# Reading a nanobody's grip on ribosomal protein bS6

The binder covers a mostly greasy patch on the target's strands, bordered by a loop whose backbone is open to hydrogen bonding and by a few charged side chains. The target is the small ribosomal subunit protein bS6 from Sphingomonadales, a component of the bacterial ribosome's small subunit. The binder is a nanobody, a single antibody domain that makes its contacts through three loops called CDR1, CDR2 and CDR3.

Everything here is computed, not measured: models of each complex were generated, and binding was predicted by scoring their interfaces. Whether any of these designs binds in reality is unknown.

Target sequence: MAHYEHVFLARQDLSQAQVDALAASATEIIEANDGKVTKTETWGLKNLAYKIERNRKAHFVLLNIEGPGSVVAELERQTRINEDVIRYMTIRMDEPEDGPSVMMRKNDRERKKRSDREERN

Starting nanobody sequence: EVQLVESGGGLVQPGGSLRLSCAASGRTSSIFAMGWFRQAPGQEREFVALIAIKLGVLDYSDSAKGRFTISRDNAKNTVYLQMNSLKPEDTGVYFCAAKLGATRGWQYWGQGTQVTVSS

Computed backbone of the complex, before any changes:
């Protein structure tokens, strides 16, 4: 089993309910293909550095996935044809090294708190 | 491994502008996002801005919105922070940082560049 981060951007004019439905649909695809979603984050509407398909902003959604590589192949196939998704990428995470060195920052807590908040849904 | 080198800090009067640069080298194709943090003496390091490199997503702290712009050189592994309408409260050491994944913390840090805003 491998670990993946799948990030997608949804067109700016969607409601939060529609964005949540996209995350749920992606989760169903993953579960139907021997995968498991271990984290879902919806980061809200974010600015884009440049227009993508006539959007200047996009809804940012993150899924952490456990599963075989075939789950990512099917997820990306379905995501590519989804009219509401304007960009996506998947990153393989082969048991990442420990997080940022404790010697670097005790106060990297803002980012960690946001990840932990998602897991409380 | 990724190495980050900041430049462009200096002394500037209130209301002035500076442009910071951060050049990344090493395993740069693995970078998910680069960003800027700052730290004043006796204070905790605080987030300023980020850009998710391949996705083209930007985010800013409340104090940076409207005054600072993060951007990227498409031909280079370099990000910039354009700082306008600078205030004495912006004084501090500015650090470039990089992260390799969306949920991991900031794993790589530069040594920092000093920004001083005073008369």
């Amino acid at each position: 089993m491998a670990h993946y981060e799948h990030v997608f951007l949804a067109r700016q004019d969607l409601s939060q309910a529609q964005v949540d439905a996209l995350a749920a649909s992606a989760t169903e695809i993953i579960e139907a293909n021997d995968g498991k979603v271990t984290k879902t984050e919806t980061w809200g509407l974010k600015n884009l550095a440049y227009k993508i398909e006539r959007n200047r902003k996009a809804h940012f959604v993150l899924l952490n996935i456990e599963g075989p590589g075939s789950v990512v192949a099917e997820l990306e196939r379905q995501t590519r044809i989804n009219e509401d998704v304007i960009r996506y990428m998947t990153i393989r995470m082969d048991e990442p090294e420990d997080g940022p060195s404790v010697m670097m920052r005790k106060n990297d807590r803002e980012r960690k708190k946001r990840s932990d908040r998602e897991e409380r849904n | 491994e990724v190495q980050l080198v900041e430049s462009g800090g200096g002394l500037v009067q209130p209301g002035g502008s500076l442009r910071l640069s951060c050049a990344a080298s090493g395993r740069t194709s693995s970078i998910f996002a680069m960003g800027w943090f700052r730290q004043a003496p006796g204070q905790e390091r605080e987030f300023v801005a980020l850009i998710a490199i391949k996705l083209g997503v930007l985010d800013y702290s409340d104090s940076a919105k409207g005054r600072f712009t993060i951007s990227r050189d498409n031909a280079k592994n370099t990000v910039y922070l354009q700082m306008n309408s600078l205030k004495p409260e912006d004084t501090g050491v500015y650090f470039c940082a990089a992260k390799l994944g969306a949920t991991r913390g900031w794993q790589y840090w530069g040594q920092g560049t000093q920004v001083t805003v005073s008369s």

Residues are numbered sequentially along each chain as shown. In the starting model, the nanobody's CDR2 does much of the work. Its Leu55 and Val57 lie against target residues that include Val7, Leu9, Phe60 and Met89, while its Gly56 and Leu58 pair backbone to backbone with the target's Ala49 and Asn47. From CDR1, Phe32 covers the target's Met89 and Ile91. From CDR3, Ala102 and Thr103 reach the target's Glu5. This design is the first template, and each mutant below is compared with the template of its moment.

## 1. G105V

Q: Gly105 sits in the nanobody's CDR3 and has no steady contact with the target. What happens when valine takes its place?

A: Predicted affinity stays about level, and the template is kept. Val105 only grazes the target's Glu97 and Asp98, while the nanobody's Ala102 gains a backbone-to-backbone hydrogen bond with the target's Val102. A small nonpolar side chain probably has little to offer two acidic residues.

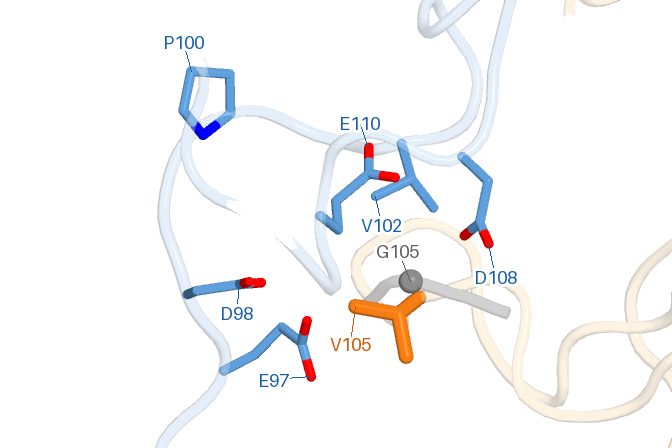
Close-up of G105V, with the old side chain in gray, the new one in orange and target residues, including Glu97 and Asp98, in blue. Only one of the repeated predictions is pictured each time, with dashes for its possible hydrogen bonds; the discussion ignores those that don't recur across predictions.

## 2. K54N/D59A

Q: Two CDR2 residues change together. The nanobody's Lys54 lies along the target's Met89, and its Asp59 forms a salt bridge with the target's Lys46. What do asparagine at 54 and alanine at 59 do?

A: Predicted affinity falls sharply, so the template does not change. The model no longer places this mutant reliably, leaving no new contacts to read. Alanine cannot form the salt bridge, which may contribute, but the pair does not show which replacement matters more.

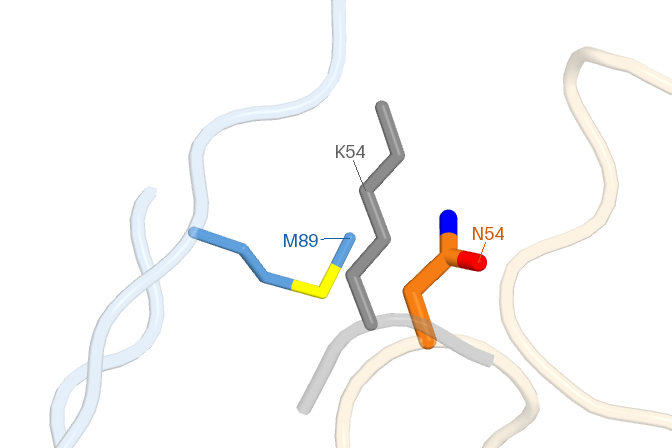
Close-up of K54N beside the target's Met89.

## 3. G56N/D59S

Q: Here the nanobody's Gly56, whose backbone hydrogen-bonds with the backbone of the target's Ala49, becomes asparagine. Asp59, the salt-bridge partner of the target's Lys46, becomes serine. How does the double mutant fare?

A: It fares much worse: predicted affinity falls by a large margin and the template stands. No trustworthy placement comes out of the modelling. Serine has no charge to offer Lys46, and asparagine adds bulk where glycine had none; either could be involved, and this mutant cannot separate them.

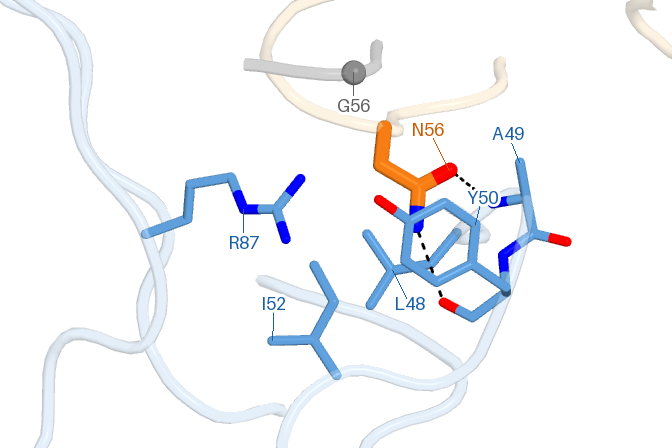
Close-up of G56N near the target's Leu48, Ala49 and Tyr50.

## 4. V57I

Q: Val57, in the middle of the nanobody's CDR2, rests against the target's Leu9, Lys46 and Phe60. What does isoleucine, nonpolar but slightly larger, do there?

A: Predicted affinity falls, though not drastically, and valine remains in the template. Ile57 touches the same three target residues, so the contacts alone do not explain the loss. One possibility is that the extra carbon is a little too much for the space.

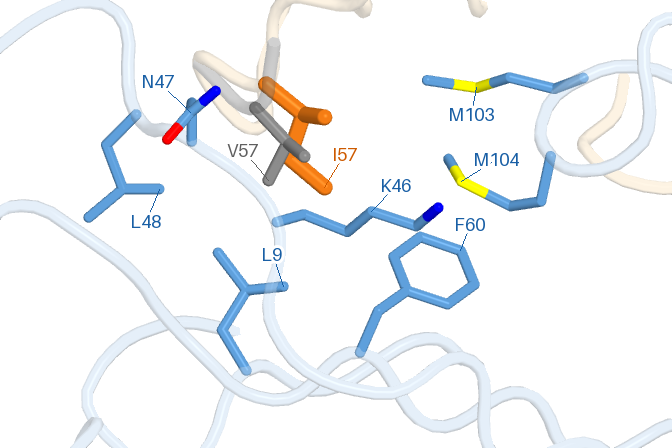
Close-up of V57I near the target's Leu9, Lys46 and Phe60.

## 5. G56N

Q: The replacement at Gly56 now comes alone, with Asp59 untouched. The glycine's backbone pairs with that of the target's Ala49. What does asparagine do by itself?

A: Predicted affinity falls steeply again, and the template keeps its glycine. The mutant has no dependable modelled pose. This single replacement is enough for a large loss, so the earlier double mutant does not need its change at 59 to account for failing. Asparagine's side chain is probably too bulky for a spot where the backbone comes close to the target.

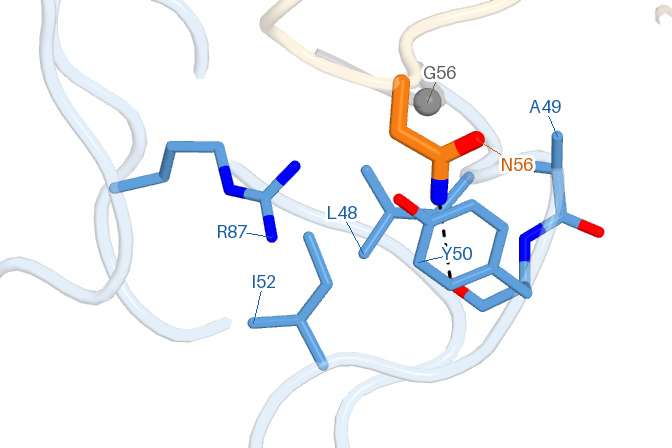
Close-up of G56N alone, with the target's Leu48, Ala49 and Tyr50 drawn.

## 6. L58P

Q: The nanobody's Leu58, also in CDR2, does two jobs. Its backbone bonds with the backbone of the target's Asn47, and its side chain covers Asn47, Leu48 and Ala49. Can proline stand in?

A: The prediction is a large drop in affinity, and the template is unchanged. The modelling finds no convincing way to dock this mutant. Proline's rigid ring restricts the backbone, which plausibly suits a backbone-paired stretch poorly.

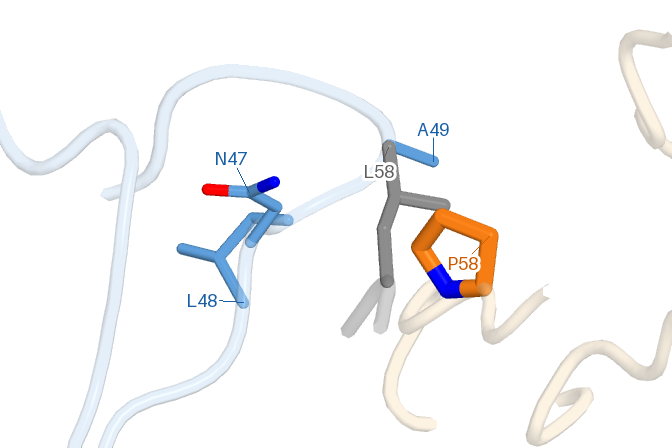
Close-up of L58P near the target's Asn47, Leu48 and Ala49.

## 7. F32Q

Q: Phe32 is the nanobody's main CDR1 contact, lying on the target's Met89 and Ile91. What follows when glutamine replaces it?

A: Predicted affinity falls heavily, and phenylalanine stays in the template. The interface is no longer modelled with any certainty. The likely reason is polarity: glutamine is a poor match for two greasy target side chains that had an aromatic ring against them.

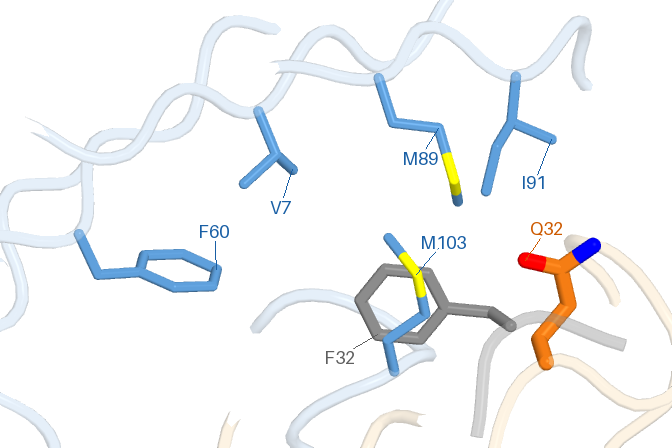
Close-up of F32Q near the target's Met89 and Ile91.

## 8. V57Q

Q: Position 57 of the nanobody is changed again, this time to a polar residue. Val57 still sits on the target's Leu9, Lys46 and Phe60. How does glutamine compare?

A: Far below the template, which carries on as before: predicted affinity falls much further than it does with isoleucine. The model offers no reliable contacts for Gln57. A longer, polar side chain is probably unwelcome beside Leu9 and Phe60.

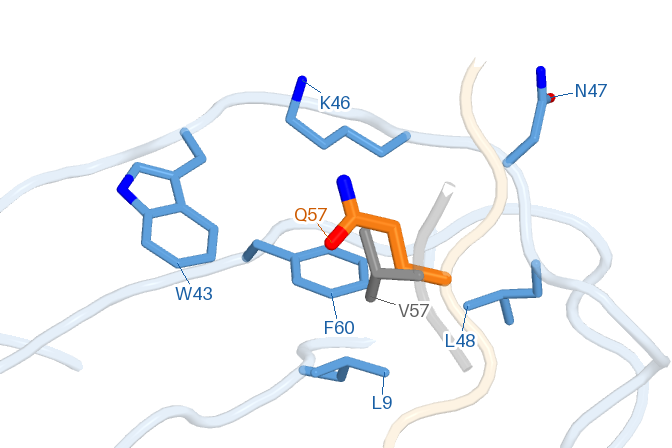
Close-up of V57Q near the target's Leu9, Lys46 and Phe60.

## 9. G101S

Q: Gly101, in the nanobody's CDR3, makes only slight contact with the target's Glu5. What does serine, which adds a small hydroxyl-bearing side chain, change?

A: Predicted affinity rises by a large margin, and G101S becomes part of the new template. Ser101 hydrogen-bonds to the target's Glu5 and also lies against its Met93. A small polar group that can bond with an acidic residue, where glycine had no side chain, is the likely source of the gain.

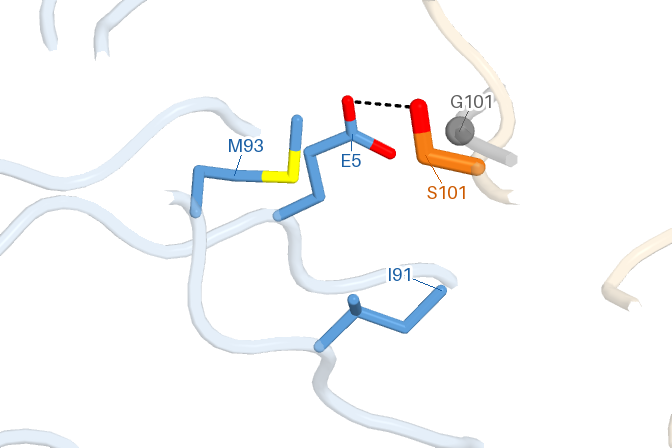
Close-up of G101S near the target's Glu5, Ile91 and Met93.

## 10. K99L

Q: With Ser101 in place, the nanobody's Lys99 comes next. It lies at the start of CDR3 and has no steady contact with the target. What does leucine do?

A: Predicted affinity falls a long way, and the template retains lysine. Leu99 does gain a contact with the target's Val102, but the whole pose shifts. Ser101 loses its hydrogen bond to Glu5, Leu58 leaves Asn47 and Arg104 leaves Met93. Those losses fit the result, though why leucine would trigger them is not clear.

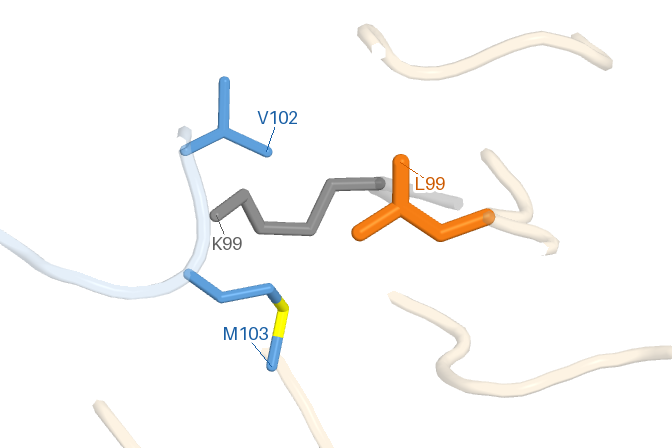
Close-up of K99L near the target's Val102 and Met103.

## 11. K54R

Q: The nanobody's Lys54 contacts the target's Met89, and its backbone hydrogen-bonds to the target's Arg87. Does arginine serve as well?

A: Yes, about equally: predicted affinity hardly moves, and lysine is kept. Arg54 repeats both contacts, although the pose shifts and the nanobody's Phe32 loses its hold on the target's Ile91. The likeliest reason for the similar result is that both side chains are long and positively charged.

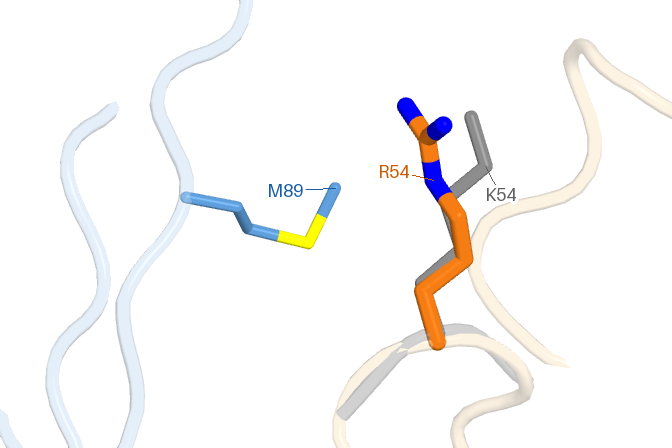
Close-up of K54R beside the target's Met89.

## 12. F32V

Q: Phe32 of the nanobody, seated on the target's Met89 and Ile91, is now replaced by valine, which is nonpolar but much smaller. Is being greasy enough?

A: Not by this prediction. Affinity falls sharply, the binding pose becomes uncertain, and the template goes on with phenylalanine. Valine presumably covers too little of the surface that the aromatic ring reaches.

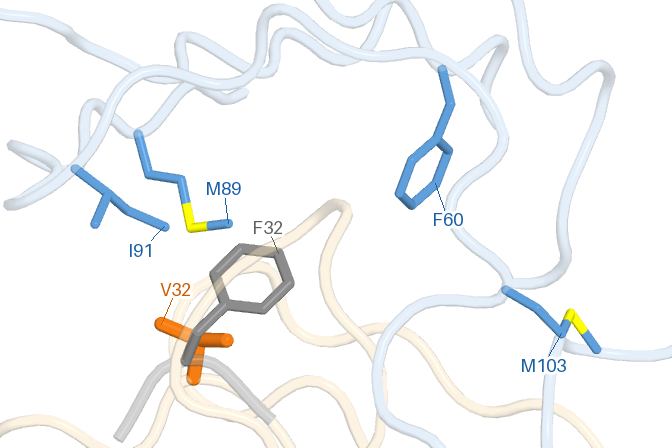
Close-up of F32V near the target's Phe60, Met89 and Ile91.

## 13. F32L/L55M

Q: Two greasy nanobody residues are exchanged for other greasy ones. Phe32 touches the target's Met89 and Ile91; Leu55 touches its Val7, Phe60, Arg87, Tyr88 and Met89. What do leucine at 32 and methionine at 55 do together?

A: Predicted affinity falls far below the template's, and neither replacement is adopted. Yet Leu32 still meets Met89 and Ile91, while Met55 gives up Phe60 and picks up Leu9. Such modest changes do not explain so large a drop, and the pair leaves open which replacement is responsible.

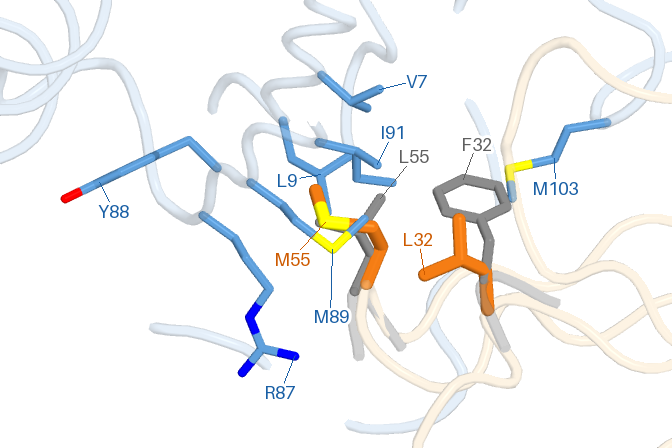
Close-up of F32L and L55M near the target's Val7, Leu9, Met89 and Ile91.

## 14. T103S/G105P

Q: In the nanobody's CDR3, Thr103 hydrogen-bonds to the target's Glu5 through both backbone and side chain, and also touches Leu62. Gly105 has no steady contact. What if they become serine and proline?

A: Predicted affinity is essentially unchanged, so the template is too. Ser103 keeps both bonds to Glu5 but loses the contact with Leu62, and Pro105 just brushes the target's Met103. The pose shifts, costing Leu58 its contact with Asn47 and Ser101 its contact with Met93. Serine's retained hydroxyl may help hold the level, but the two effects cannot be separated.

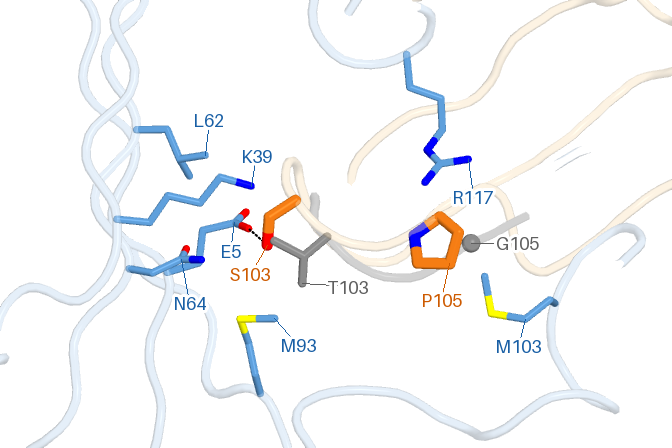
Close-up of T103S and G105P near the target's Glu5, Leu62 and Met103.

## 15. L50F

Q: Leu50, at the start of the nanobody's CDR2, has no steady contact with the target. Does a larger, aromatic phenylalanine find one?

A: It does, settling against the target's Met103, but predicted affinity stays where it was and the template keeps leucine. The pose shifts as well. One added greasy contact seems to bring no net benefit here.

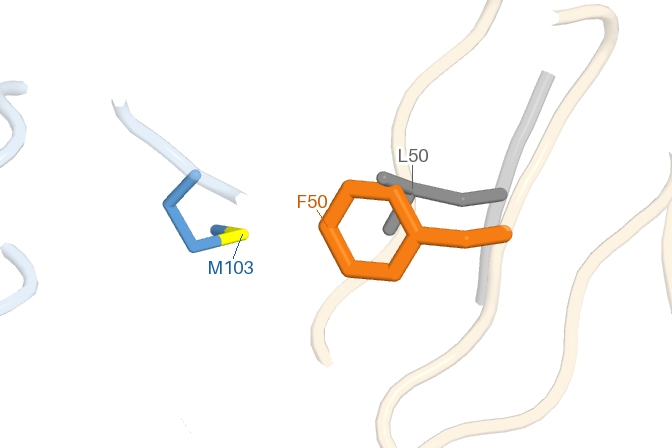
Close-up of L50F beside the target's Met103.

## 16. M34I/L58I

Q: The nanobody's Met34, in CDR1, does not steadily touch the target. Leu58 pairs with the backbone of the target's Asn47 and covers Asn47, Leu48 and Ala49. What happens when both become isoleucine?

A: Predicted affinity rises clearly, and both replacements join G101S in the new template. Ile58 keeps every contact that leucine had, and Ile34 still has none. The pose shifts, and the side chain of the nanobody's Arg104 now hydrogen-bonds to the backbone of the target's Glu95. That new bond may help, but the gain cannot be assigned to either replacement.

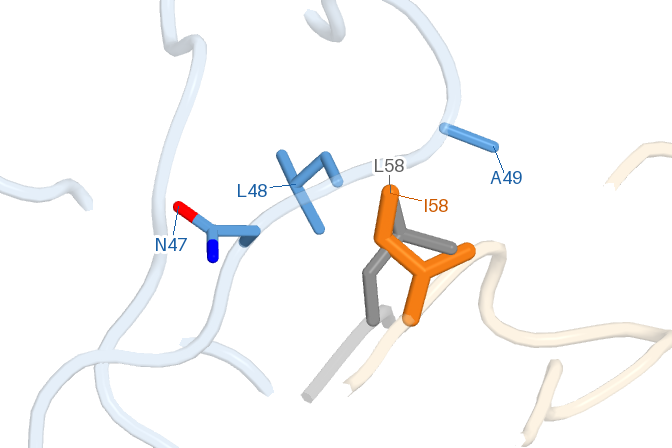
Close-up of L58I near the target's Asn47, Leu48 and Ala49.

## 17. L55N

Q: In the current template, the nanobody's Leu55 lies among the target's Val7, Leu9, Phe60, Tyr88 and Met89. What does asparagine, similar in size but polar, do there?

A: Predicted affinity falls dramatically, and leucine remains. The model cannot settle on a pose for the mutant. Polarity is the probable cause, since asparagine is a poor partner for so many greasy neighbors.

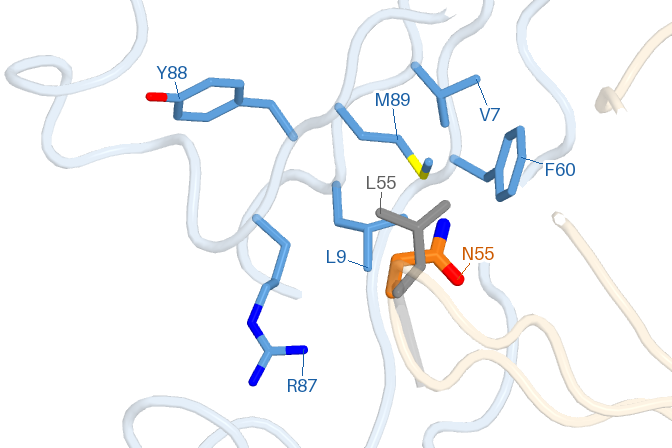
Close-up of L55N, laid onto the earlier design's pose, near the target's Val7, Leu9, Phe60 and Met89.

## 18. K99L

Q: Leucine at nanobody position 99 is tried again, now on the template with Ile34 and Ile58. Lys99 here makes faint contact with the target's Val102 and Met103. Does the new background change the answer?

A: No; predicted affinity again falls far, and lysine stays. Leu99 has no steady contact, while the nanobody's Leu55 gains one with the target's Arg87. The contacts do not account for the size of the loss. Leucine lacks lysine's positive charge, which may matter, but no charged partner appears in the model.

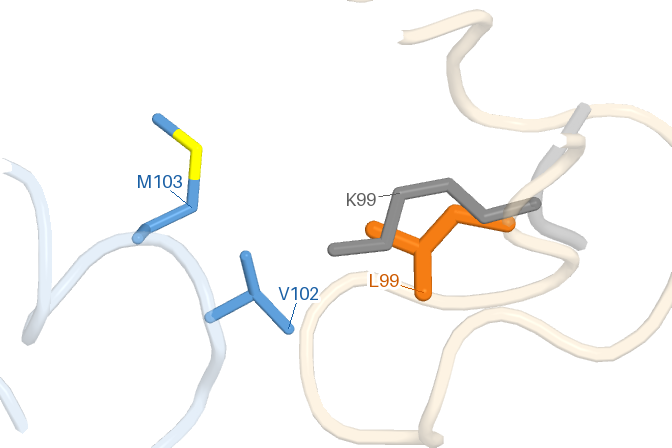
Close-up of K99L near the target's Val102 and Met103, in the later template.

## The best design

The best design overall is the template standing after these comparisons: the starting nanobody with M34I, L58I and G101S. Its predicted affinity is far above the start's, and its interface is modelled with confidence.

Final nanobody sequence: EVQLVESGGGLVQPGGSLRLSCAASGRTSSIFAIGWFRQAPGQEREFVALIAIKLGVIDYSDSAKGRFTISRDNAKNTVYLQMNSLKPEDTGVYFCAAKLSATRGWQYWGQGTQVTVSS

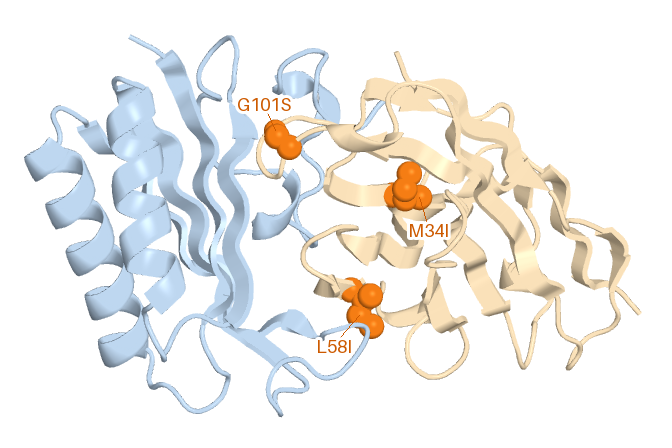
The whole final complex, with the target in pale blue, the nanobody in pale orange and the side chains that differ from the start as orange spheres.

## What this target wants from a binder

The predictions favor a greasy CDR2 core. At position 55, leucine suits the target's Val7, Leu9, Phe60 and Met89, and polar asparagine does not. At 57, compact valine is preferred: isoleucine costs something and glutamine costs far more. At 32, they favor the aromatic ring of phenylalanine over the target's Met89; glutamine and valine each fail alone, while leucine was tried only alongside a change at 55.

Beside the target's Asn47 to Ala49 loop, the backbone matters as much as the side chains. Glycine is favored at 56, where asparagine alone is very costly. Position 58 wants a greasy residue that keeps the backbone pairing; proline is a poor choice, and isoleucine appears in the best design, though its own share of the gain is unknown.

In CDR3, a small polar serine at 101 is the clearest single improvement. It first bonds to the target's Glu5, but in the final model it is listed only against Met93, so the exact reason for its benefit remains uncertain. Threonine at 103 keeps its bonds to Glu5, and serine may be tolerated there. Lysine at 99 is worth keeping, even though its contacts do not show why.

A long, positively charged residue suits position 54, with lysine and arginine about equal. Positions 50 and 105 look permissive, giving little return for added bulk. Asp59 was changed only together with other residues, so its value is unsettled; keeping it is the cautious choice. Above all, the predictions advise against putting polar side chains into the greasy center or bulk at Gly56.